Antibody substitutions against a pseudomurein-binding protein

The target is a pseudomurein-binding protein from Methanobacteriales, or possibly one domain of it. The antibody Fv described here sits against a helical surface and an adjoining loop. All structures and effects come from comparing computed models, and none is measured.

Target sequence: MESLTLEQYRKMVKKVLEFKRLNGDLPDYAVVDGCRIYKKEYIDMIERVNKFFLQMGRNPESVDILPLDDVPVVEKVLIH

Starting Fv: VH: QVQLQESGPGLVKPSETLSLTCTVSGFSAEIYAVHWVRQAPGKGLEWLGVILLGERTIYNTPFTSRLTISVDTSKNQFSLKLSSVTAADTAVYYCARFEDGGFDHWGQGTLVTVSS VL: EIVLTQSPDFQSVTPKEKVTITCRASQSVSNSLHWYQQKPDQSPKLLIKHASQSVSGIPSRFSGSGSGTDFTLTINSLEAEDAATYYCQQHNNTPWTFGQGTKLEIK

This is the structural model for those sequences.
Amino acid sequence: MESLTLEQYRKMVKKVLEFKRLNGDLPDYAVVDGCRIYKKEYIDMIERVNKFFLQMGRNPESVDILPLDDVPVVEKVLIH
Amino acid sequence: QVQLQESGPGLVKPSETLSLTCTVSGFSAEIYAVHWVRQAPGKGLEWLGVILLGERTIYNTPFTSRLTISVDTSKNQFSLKLSSVTAADTAVYYCARFEDGGFDHWGQGTLVTVSS
Amino acid sequence: EIVLTQSPDFQSVTPKEKVTITCRASQSVSNSLHWYQQKPDQSPKLLIKHASQSVSGIPSRFSGSGSGTDFTLTINSLEAEDAATYYCQQHNNTPWTFGQGTKLEIK
Repeated sequence: MESLTLEQYRKMVKKVLEFKRLNGDLPDYAVVDGCRIYKKEYIDMIERVNKFFLQMGRNPESVDILPLDDVPVVEKVLIH
Repeated sequence: QVQLQESGPGLVKPSETLSLTCTVSGFSAEIYAVHWVRQAPGKGLEWLGVILLGERTIYNTPFTSRLTISVDTSKNQFSLKLSSVTAADTAVYYCARFEDGGFDHWGQGTLVTVSS
Repeated sequence: EIVLTQSPDFQSVTPKEKVTITCRASQSVSNSLHWYQQKPDQSPKLLIKHASQSVSGIPSRFSGSGSGTDFTLTINSLEAEDAATYYCQQHNNTPWTFGQGTKLEIK
């Protein structure tokens, strides 16, 4: 899964906030419709959605799950 | 048609809580939010705050301890509560929708007077 | 907090003249600066977005320029109906802020 719909994003945020309320810390990951979204990924997604909202005045229709500090695709790394 | 309408008591006693509702139509409170802006008589515009997805709020600094903004998406309604009011809180209160580079739609505003 | 300072606070103007209003930001707001017109007993009305972009339904005599910290609203060939108070507003940083306003009156 490379992106969440707005509905899936809302589920993710709800799970993250509920975990923090119960445990005092952010979860290492959240699971949405069978997709595991790690902490650095969902923090980045939340920051981008909030920035979009403040800029545009509306929530985005979808939110990309961007690779964290992952190495780029092997062919791109070798060519660079 | 995008429409916004503020409602609530026009008179509030000092030290009490000012409570307003913004009812919106022509767009969904699930996708858009309104901002709250006020204007004291004869003065300029003052941004109060906004509620974001996940119930996160951003308030203007002077109001962080007194202001509560909330939303009921099933009713397409936003609410504002300002506690411990004084005469300095007398103003016209607006709700307004921000869309890509501006507050493009405003309610008509409601005057709230803080007086004994 | 970003302070927006408008100049002048007040100006008495003659129809057909060119009018300029400035807005200076205490730090860069890039192009996240917008202009509003407010007539007595009315809600504000968006005139210019993103410093210089036109808004549908706004007369072409209104234009905006600038970026960063210095912005200008221009009214070419002022009309009597343009008597109002004008505000700049930034959304580059929270808290969002408005300028103190510039009141235009017709001579």

Numbering runs sequentially along each chain. Binder residues are marked HC (heavy chain) or LC (light chain), and unmarked residues belong to the target. Each mutant is made from the template, the best design so far.

At the start, HC Leu52 lies against Asn50, Phe53 and Leu54 on the helical surface, while HC Glu30 forms a salt bridge with Arg10. The first and third HC binding loops meet the stretch from Met56 to Asn59.

The first mutant changes HC leucine 53 to tyrosine, HC glutamate 99 to arginine and HC aspartate 100 to methionine. Relative to the template, it is predicted to bind far worse. Originally, HC Leu53 rests on Tyr9, Arg10 and Asn59, HC Glu99 pairs with Arg58, and HC Asp100 shares a backbone hydrogen bond with Met56. The mutant cannot be placed reliably, so its contacts offer no explanation. The template stays.

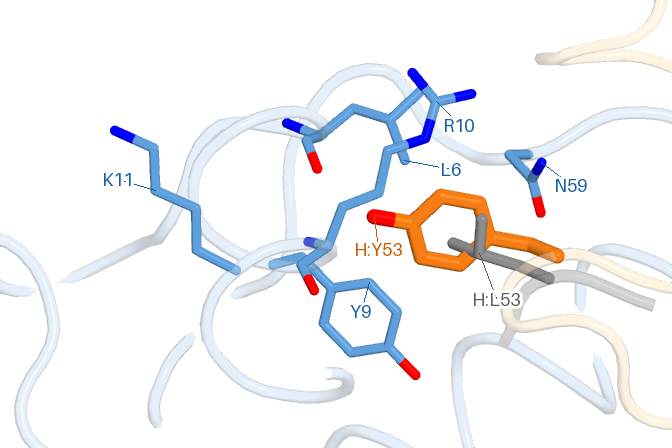
HC leucine 53 to tyrosine is overlaid on the template pose near Tyr9, Arg10 and Asn59, with the old side chain gray, the new one orange and target residues blue. Here and below, any dashes link polar atoms that lie close in one sampled model; a bond that most other predictions lack is treated as absent in the text.

The variant with HC arginine 56 to isoleucine, HC glutamate 99 to arginine and LC serine 32 to tyrosine gains predicted affinity. HC Arg56 only grazes Asn50, whereas the isoleucine settles against Val13, plausibly a better match for that nonpolar surface. LC Tyr32 hydrogen-bonds to Gln55, where the serine has no lasting contact. HC Arg99 gives up the salt bridge to Arg58. Their separate contributions are unknown, and all three enter the template.

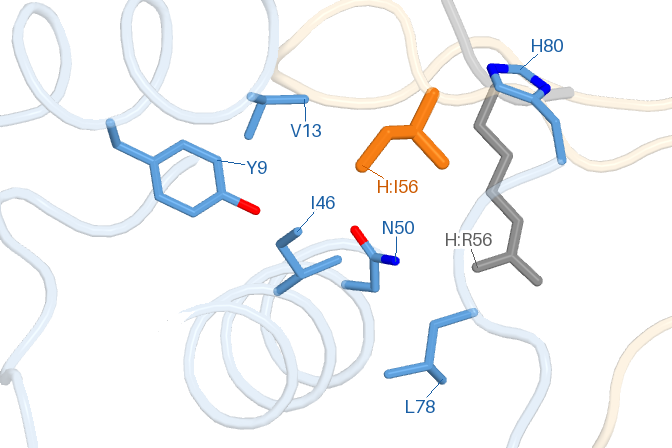
HC arginine 56 to isoleucine is shown with Val13, Ile46 and Asn50.

Judged against this template, changing HC alanine 33 to phenylalanine, HC glycine 54 to glutamine and HC phenylalanine 98 to threonine greatly diminishes predicted binding. HC Ala33 sits against Phe53, while the other two original residues touch the target only lightly. Crowding at HC position 33 is possible, but no dependable pose emerges to show it. None is kept.

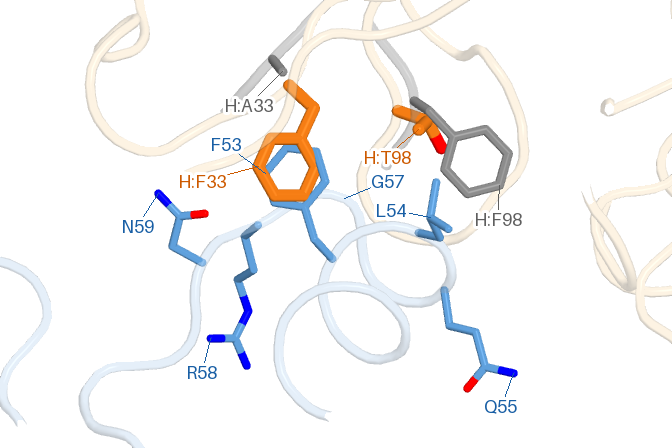
HC alanine 33 to phenylalanine and HC phenylalanine 98 to threonine are overlaid on the template pose near Phe53, Leu54 and Gly57.

Relative to the template, HC leucine 53 to phenylalanine with HC isoleucine 56 to glutamine is expected to bind far worse. The leucine fits among Leu6, Tyr9, Arg10, Val49 and Asn59, and of these the ring retains only Tyr9 and Arg10. The glutamine leaves Val13. Both new residues hydrogen-bond to Asn50, which apparently cannot repay the lost packing and the loss of backbone bonds from HC Glu30 and HC Ile31 to Asn59. The pair is dropped.

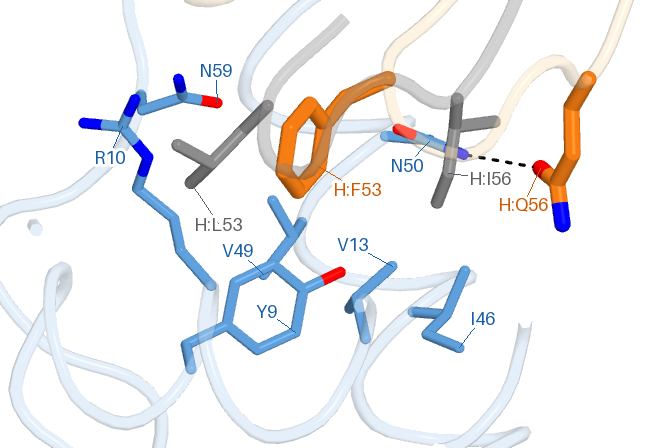
HC leucine 53 to phenylalanine and HC isoleucine 56 to glutamine appear with Tyr9, Arg10, Val13 and Asn50.

The mutant with HC isoleucine 31 to aspartate and HC tyrosine 32 to threonine gains modelled affinity. HC Ile31 bonds to Asn59 through its backbone, whereas the aspartate uses its side chain. The threonine replaces ring packing on Gly57 and Arg58 with a hydrogen bond to the Gly57 backbone. Short polar groups seem to suit this target loop. Elsewhere, HC Asp100 gains a salt bridge to Arg58, although HC Arg99 comes near that same positive charge and LC Tyr32 loses its bond to Gln55. This becomes the template.

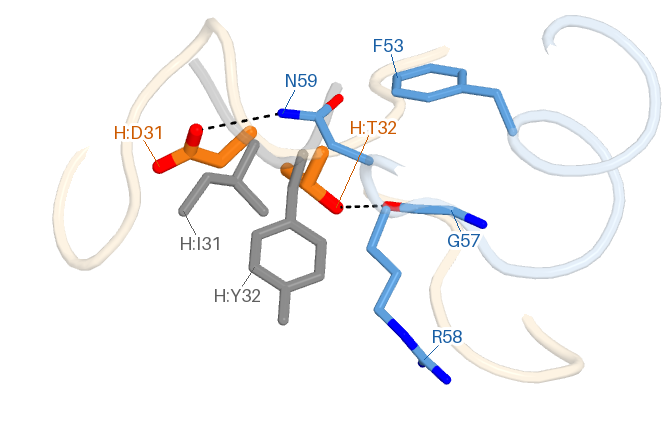
HC isoleucine 31 to aspartate and HC tyrosine 32 to threonine are shown beside Gly57, Arg58 and Asn59.

Judged against the new template, HC alanine 33 to lysine confers diminished predicted binding. The alanine nestles against Phe53 and Gly57 and shares a backbone hydrogen bond with Gly57. Lysine keeps only Phe53, and HC Asp31 and HC Thr32 lose their bonds to the target loop. A long side chain probably prevents the backbones from approaching closely. Alanine stays.

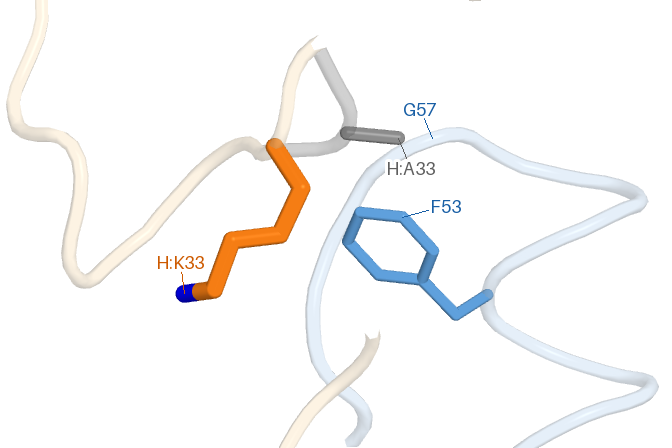
HC alanine 33 to lysine is shown with Phe53 and Gly57.

Relative to the template, the combination of HC glutamate 30 to threonine, HC glycine 54 to alanine and HC glycine 101 to alanine is predicted to bind about the same. The threonine still hydrogen-bonds to Arg10 and Asn59, HC Ala54 adds packing on Ile46, and HC Ala101 loses a faint touch on Gln55. HC Asp31 trades Asn59 for a salt bridge with Arg10, and HC Ala33 releases Gly57. Gains and losses appear to cancel, and the template is unchanged.

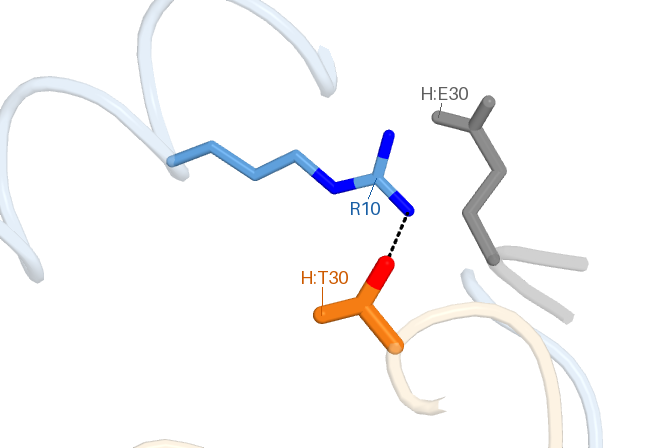
HC glutamate 30 to threonine is shown beside Arg10.

The variant with HC glutamate 30 to aspartate and HC leucine 53 to histidine loses computed affinity. The aspartate lacks the glutamate's backbone bonds to Arg10 and Asn59. The histidine meets Phe53 and bonds to Asn59 but abandons Leu6, Tyr9, Arg10 and Val49, suggesting that a polar ring fits the leucine's niche poorly. Neither is retained.

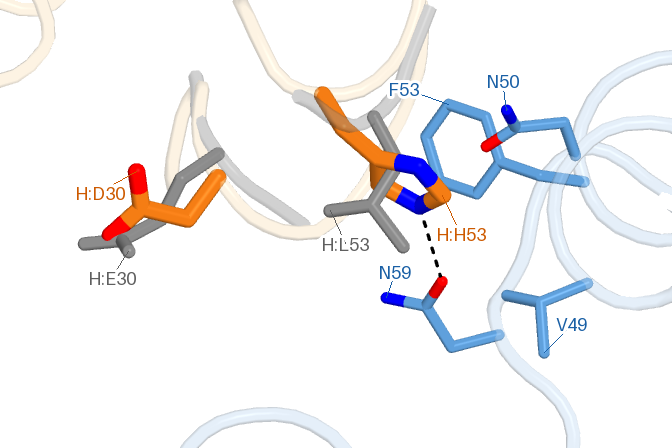
HC leucine 53 to histidine and HC glutamate 30 to aspartate appear near Val49, Phe53 and Asn59, with the template overlaid on the mutant pose.

Judged against the template, changing HC glutamate 55 to glycine, HC phenylalanine 98 to leucine and LC threonine 94 to isoleucine leaves predicted binding essentially unchanged. Both HC positions make only glancing contact before and after, and either LC residue rests on Leu54, which may explain the tolerance. The template stands.

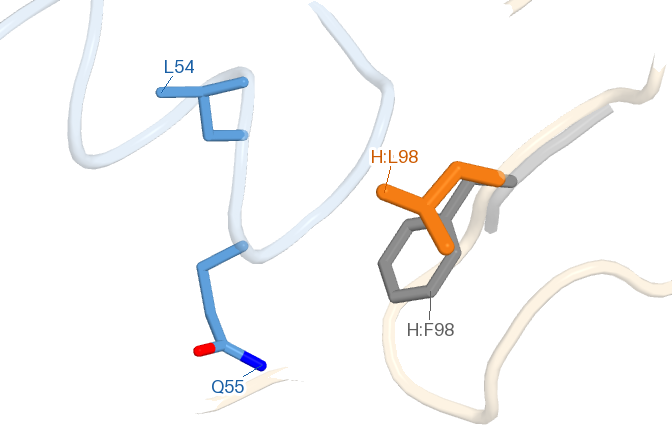
HC phenylalanine 98 to leucine is shown with Leu54 and Gln55.

Relative to the template, HC alanine 33 to arginine is predicted to bind far worse. Like lysine, arginine keeps Phe53 but loses Gly57, and the bonds from HC Glu30 and HC Asp31 to Asn59 disappear. New polar contacts elsewhere, with Arg10 and Gln55, do not compensate. This single substitution again suggests a lack of room, and it is discarded.

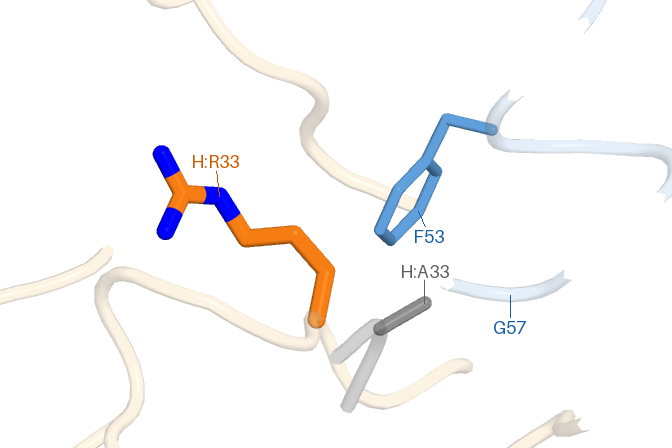
HC alanine 33 to arginine is shown with Phe53 and Gly57.

The mutant with HC glutamate 30 to aspartate, HC aspartate 31 to tryptophan and HC isoleucine 56 to glycine loses much predicted affinity. In the template, the first two positions hydrogen-bond to Asn59, and the isoleucine covers Val13 and Ile46. Glycine has no side chain to supply that packing, but without a trustworthy pose the cause remains open. The template stays.

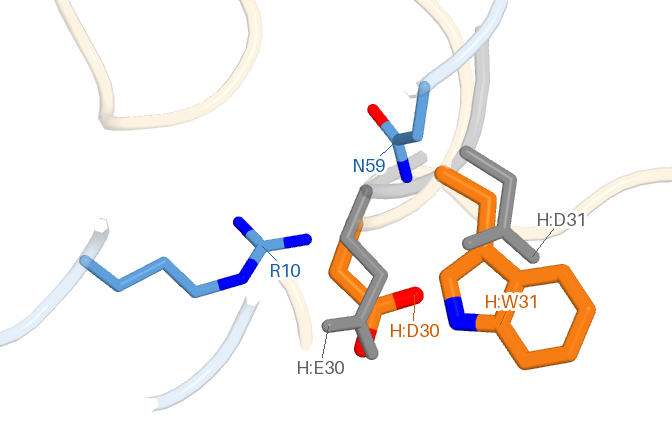
HC aspartate 31 to tryptophan and HC glutamate 30 to aspartate are overlaid on the template pose near Arg10 and Asn59.

Judged against the template, changing HC isoleucine 56 to alanine, HC phenylalanine 98 to leucine and HC aspartate 100 to glutamine sharply diminishes modelled binding. The alanine no longer reaches Val13 or Ile46. The glutamine keeps the backbone bond to Met56 but loses the Arg58 salt bridge. Since HC Leu98 remains peripheral and is tolerated in an earlier combination, the lost isoleucine packing is a plausible cause, though it is not isolated. None is carried forward.

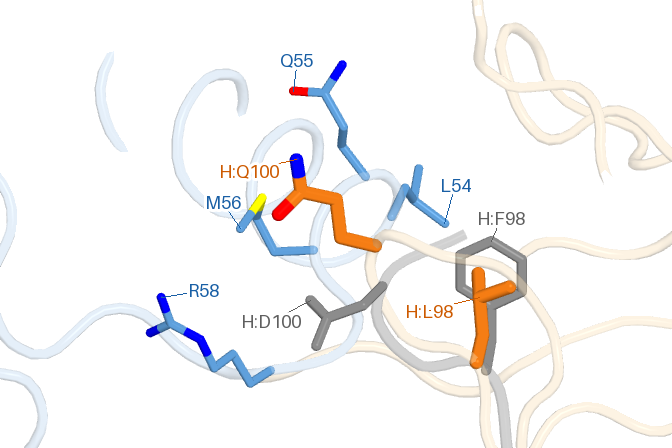
HC aspartate 100 to glutamine and HC phenylalanine 98 to leucine appear with Leu54, Met56 and Arg58.

Relative to the template, HC glutamate 55 to aspartate is expected to bind worse. A slight touch on Leu17 vanishes, as do the HC Thr32 bond to Gly57 and the packing of HC Ala33 on Gly57 and HC Leu53 on Arg10. Glycine is tolerated here in combination, so shortening alone is an unlikely reason, and the local contacts do not explain the result. Glutamate stays.

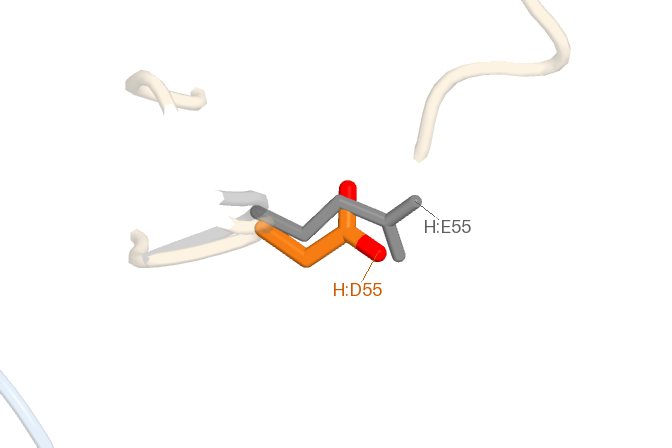
HC glutamate 55 to aspartate is shown with the template overlaid on the mutant pose and no target residue near enough to draw.

The variant with HC threonine 32 to tyrosine and HC alanine 33 to tyrosine suffers a large loss of predicted affinity. Both positions lose their hydrogen bonds to Gly57. HC Tyr32 finds no stable partner, and HC Tyr33 retains only Phe53. The starting design accommodates HC Tyr32, so bulk at HC position 33 is the likelier problem. The pair is set aside.

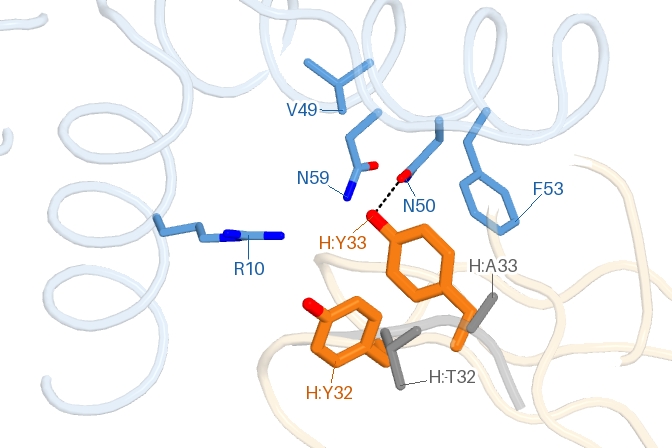
HC alanine 33 to tyrosine and HC threonine 32 to tyrosine appear near Asn50, Phe53 and Asn59, with the template overlaid on the mutant pose.

Judged against the template, HC aspartate 100 to proline confers improved predicted binding. The backbone bond to Met56 and the salt bridge to Arg58 give way to nonpolar packing on Met56. HC Arg99 now bonds to the Gly57 backbone in place of HC Thr32 and no longer sits close to Arg58, while HC Asp31 adds a bond to the Asn59 backbone. Proline's rigid ring may hold its loop in a more suitable shape. The substitution is kept.

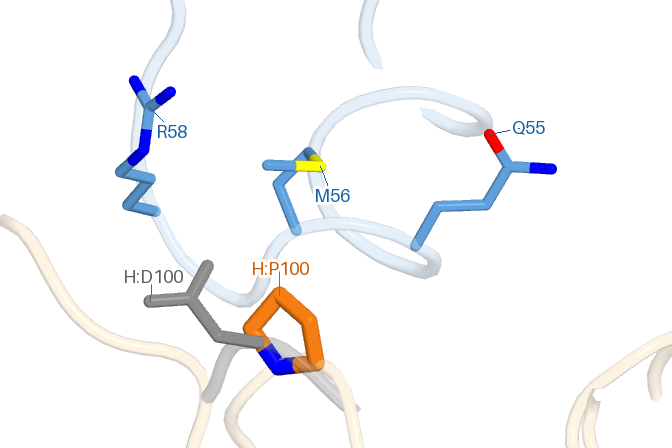
HC aspartate 100 to proline is shown with Gln55, Met56 and Arg58.

This mutant is the best overall and is predicted to bind far better than the start. It carries HC Asp31, HC Thr32, HC Ile56, HC Arg99, HC Pro100 and LC Tyr32.

Final Fv: VH: QVQLQESGPGLVKPSETLSLTCTVSGFSAEDTAVHWVRQAPGKGLEWLGVILLGEITIYNTPFTSRLTISVDTSKNQFSLKLSSVTAADTAVYYCARFRPGGFDHWGQGTLVTVSS VL: EIVLTQSPDFQSVTPKEKVTITCRASQSVSNYLHWYQQKPDQSPKLLIKHASQSVSGIPSRFSGSGSGTDFTLTINSLEAEDAATYYCQQHNNTPWTFGQGTKLEIK

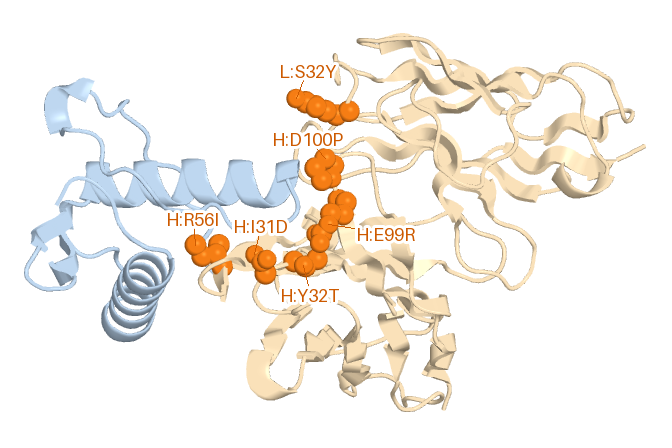
The whole final complex is shown with the target pale blue, the binder pale orange and side chains that differ from the start as orange spheres.

Against the target's helices, the predictions favor nonpolar side chains: HC Leu53 among Tyr9, Arg10 and Val49, HC Ile56 on Val13 and Ile46, and HC Pro100 on Met56. HC Leu52 and LC Trp96 cover Leu54, though neither is varied. Along the target loop, they favor close hydrogen bonding, with short polar residues at HC positions 31 and 32, alanine at HC position 33, and HC Glu30 linking Asn59 and Arg10. They argue most clearly against bulk at HC position 33. With less certainty, because those substitutions come in combinations, they also disfavor rings at HC position 53 and tiny or polar residues at HC position 56.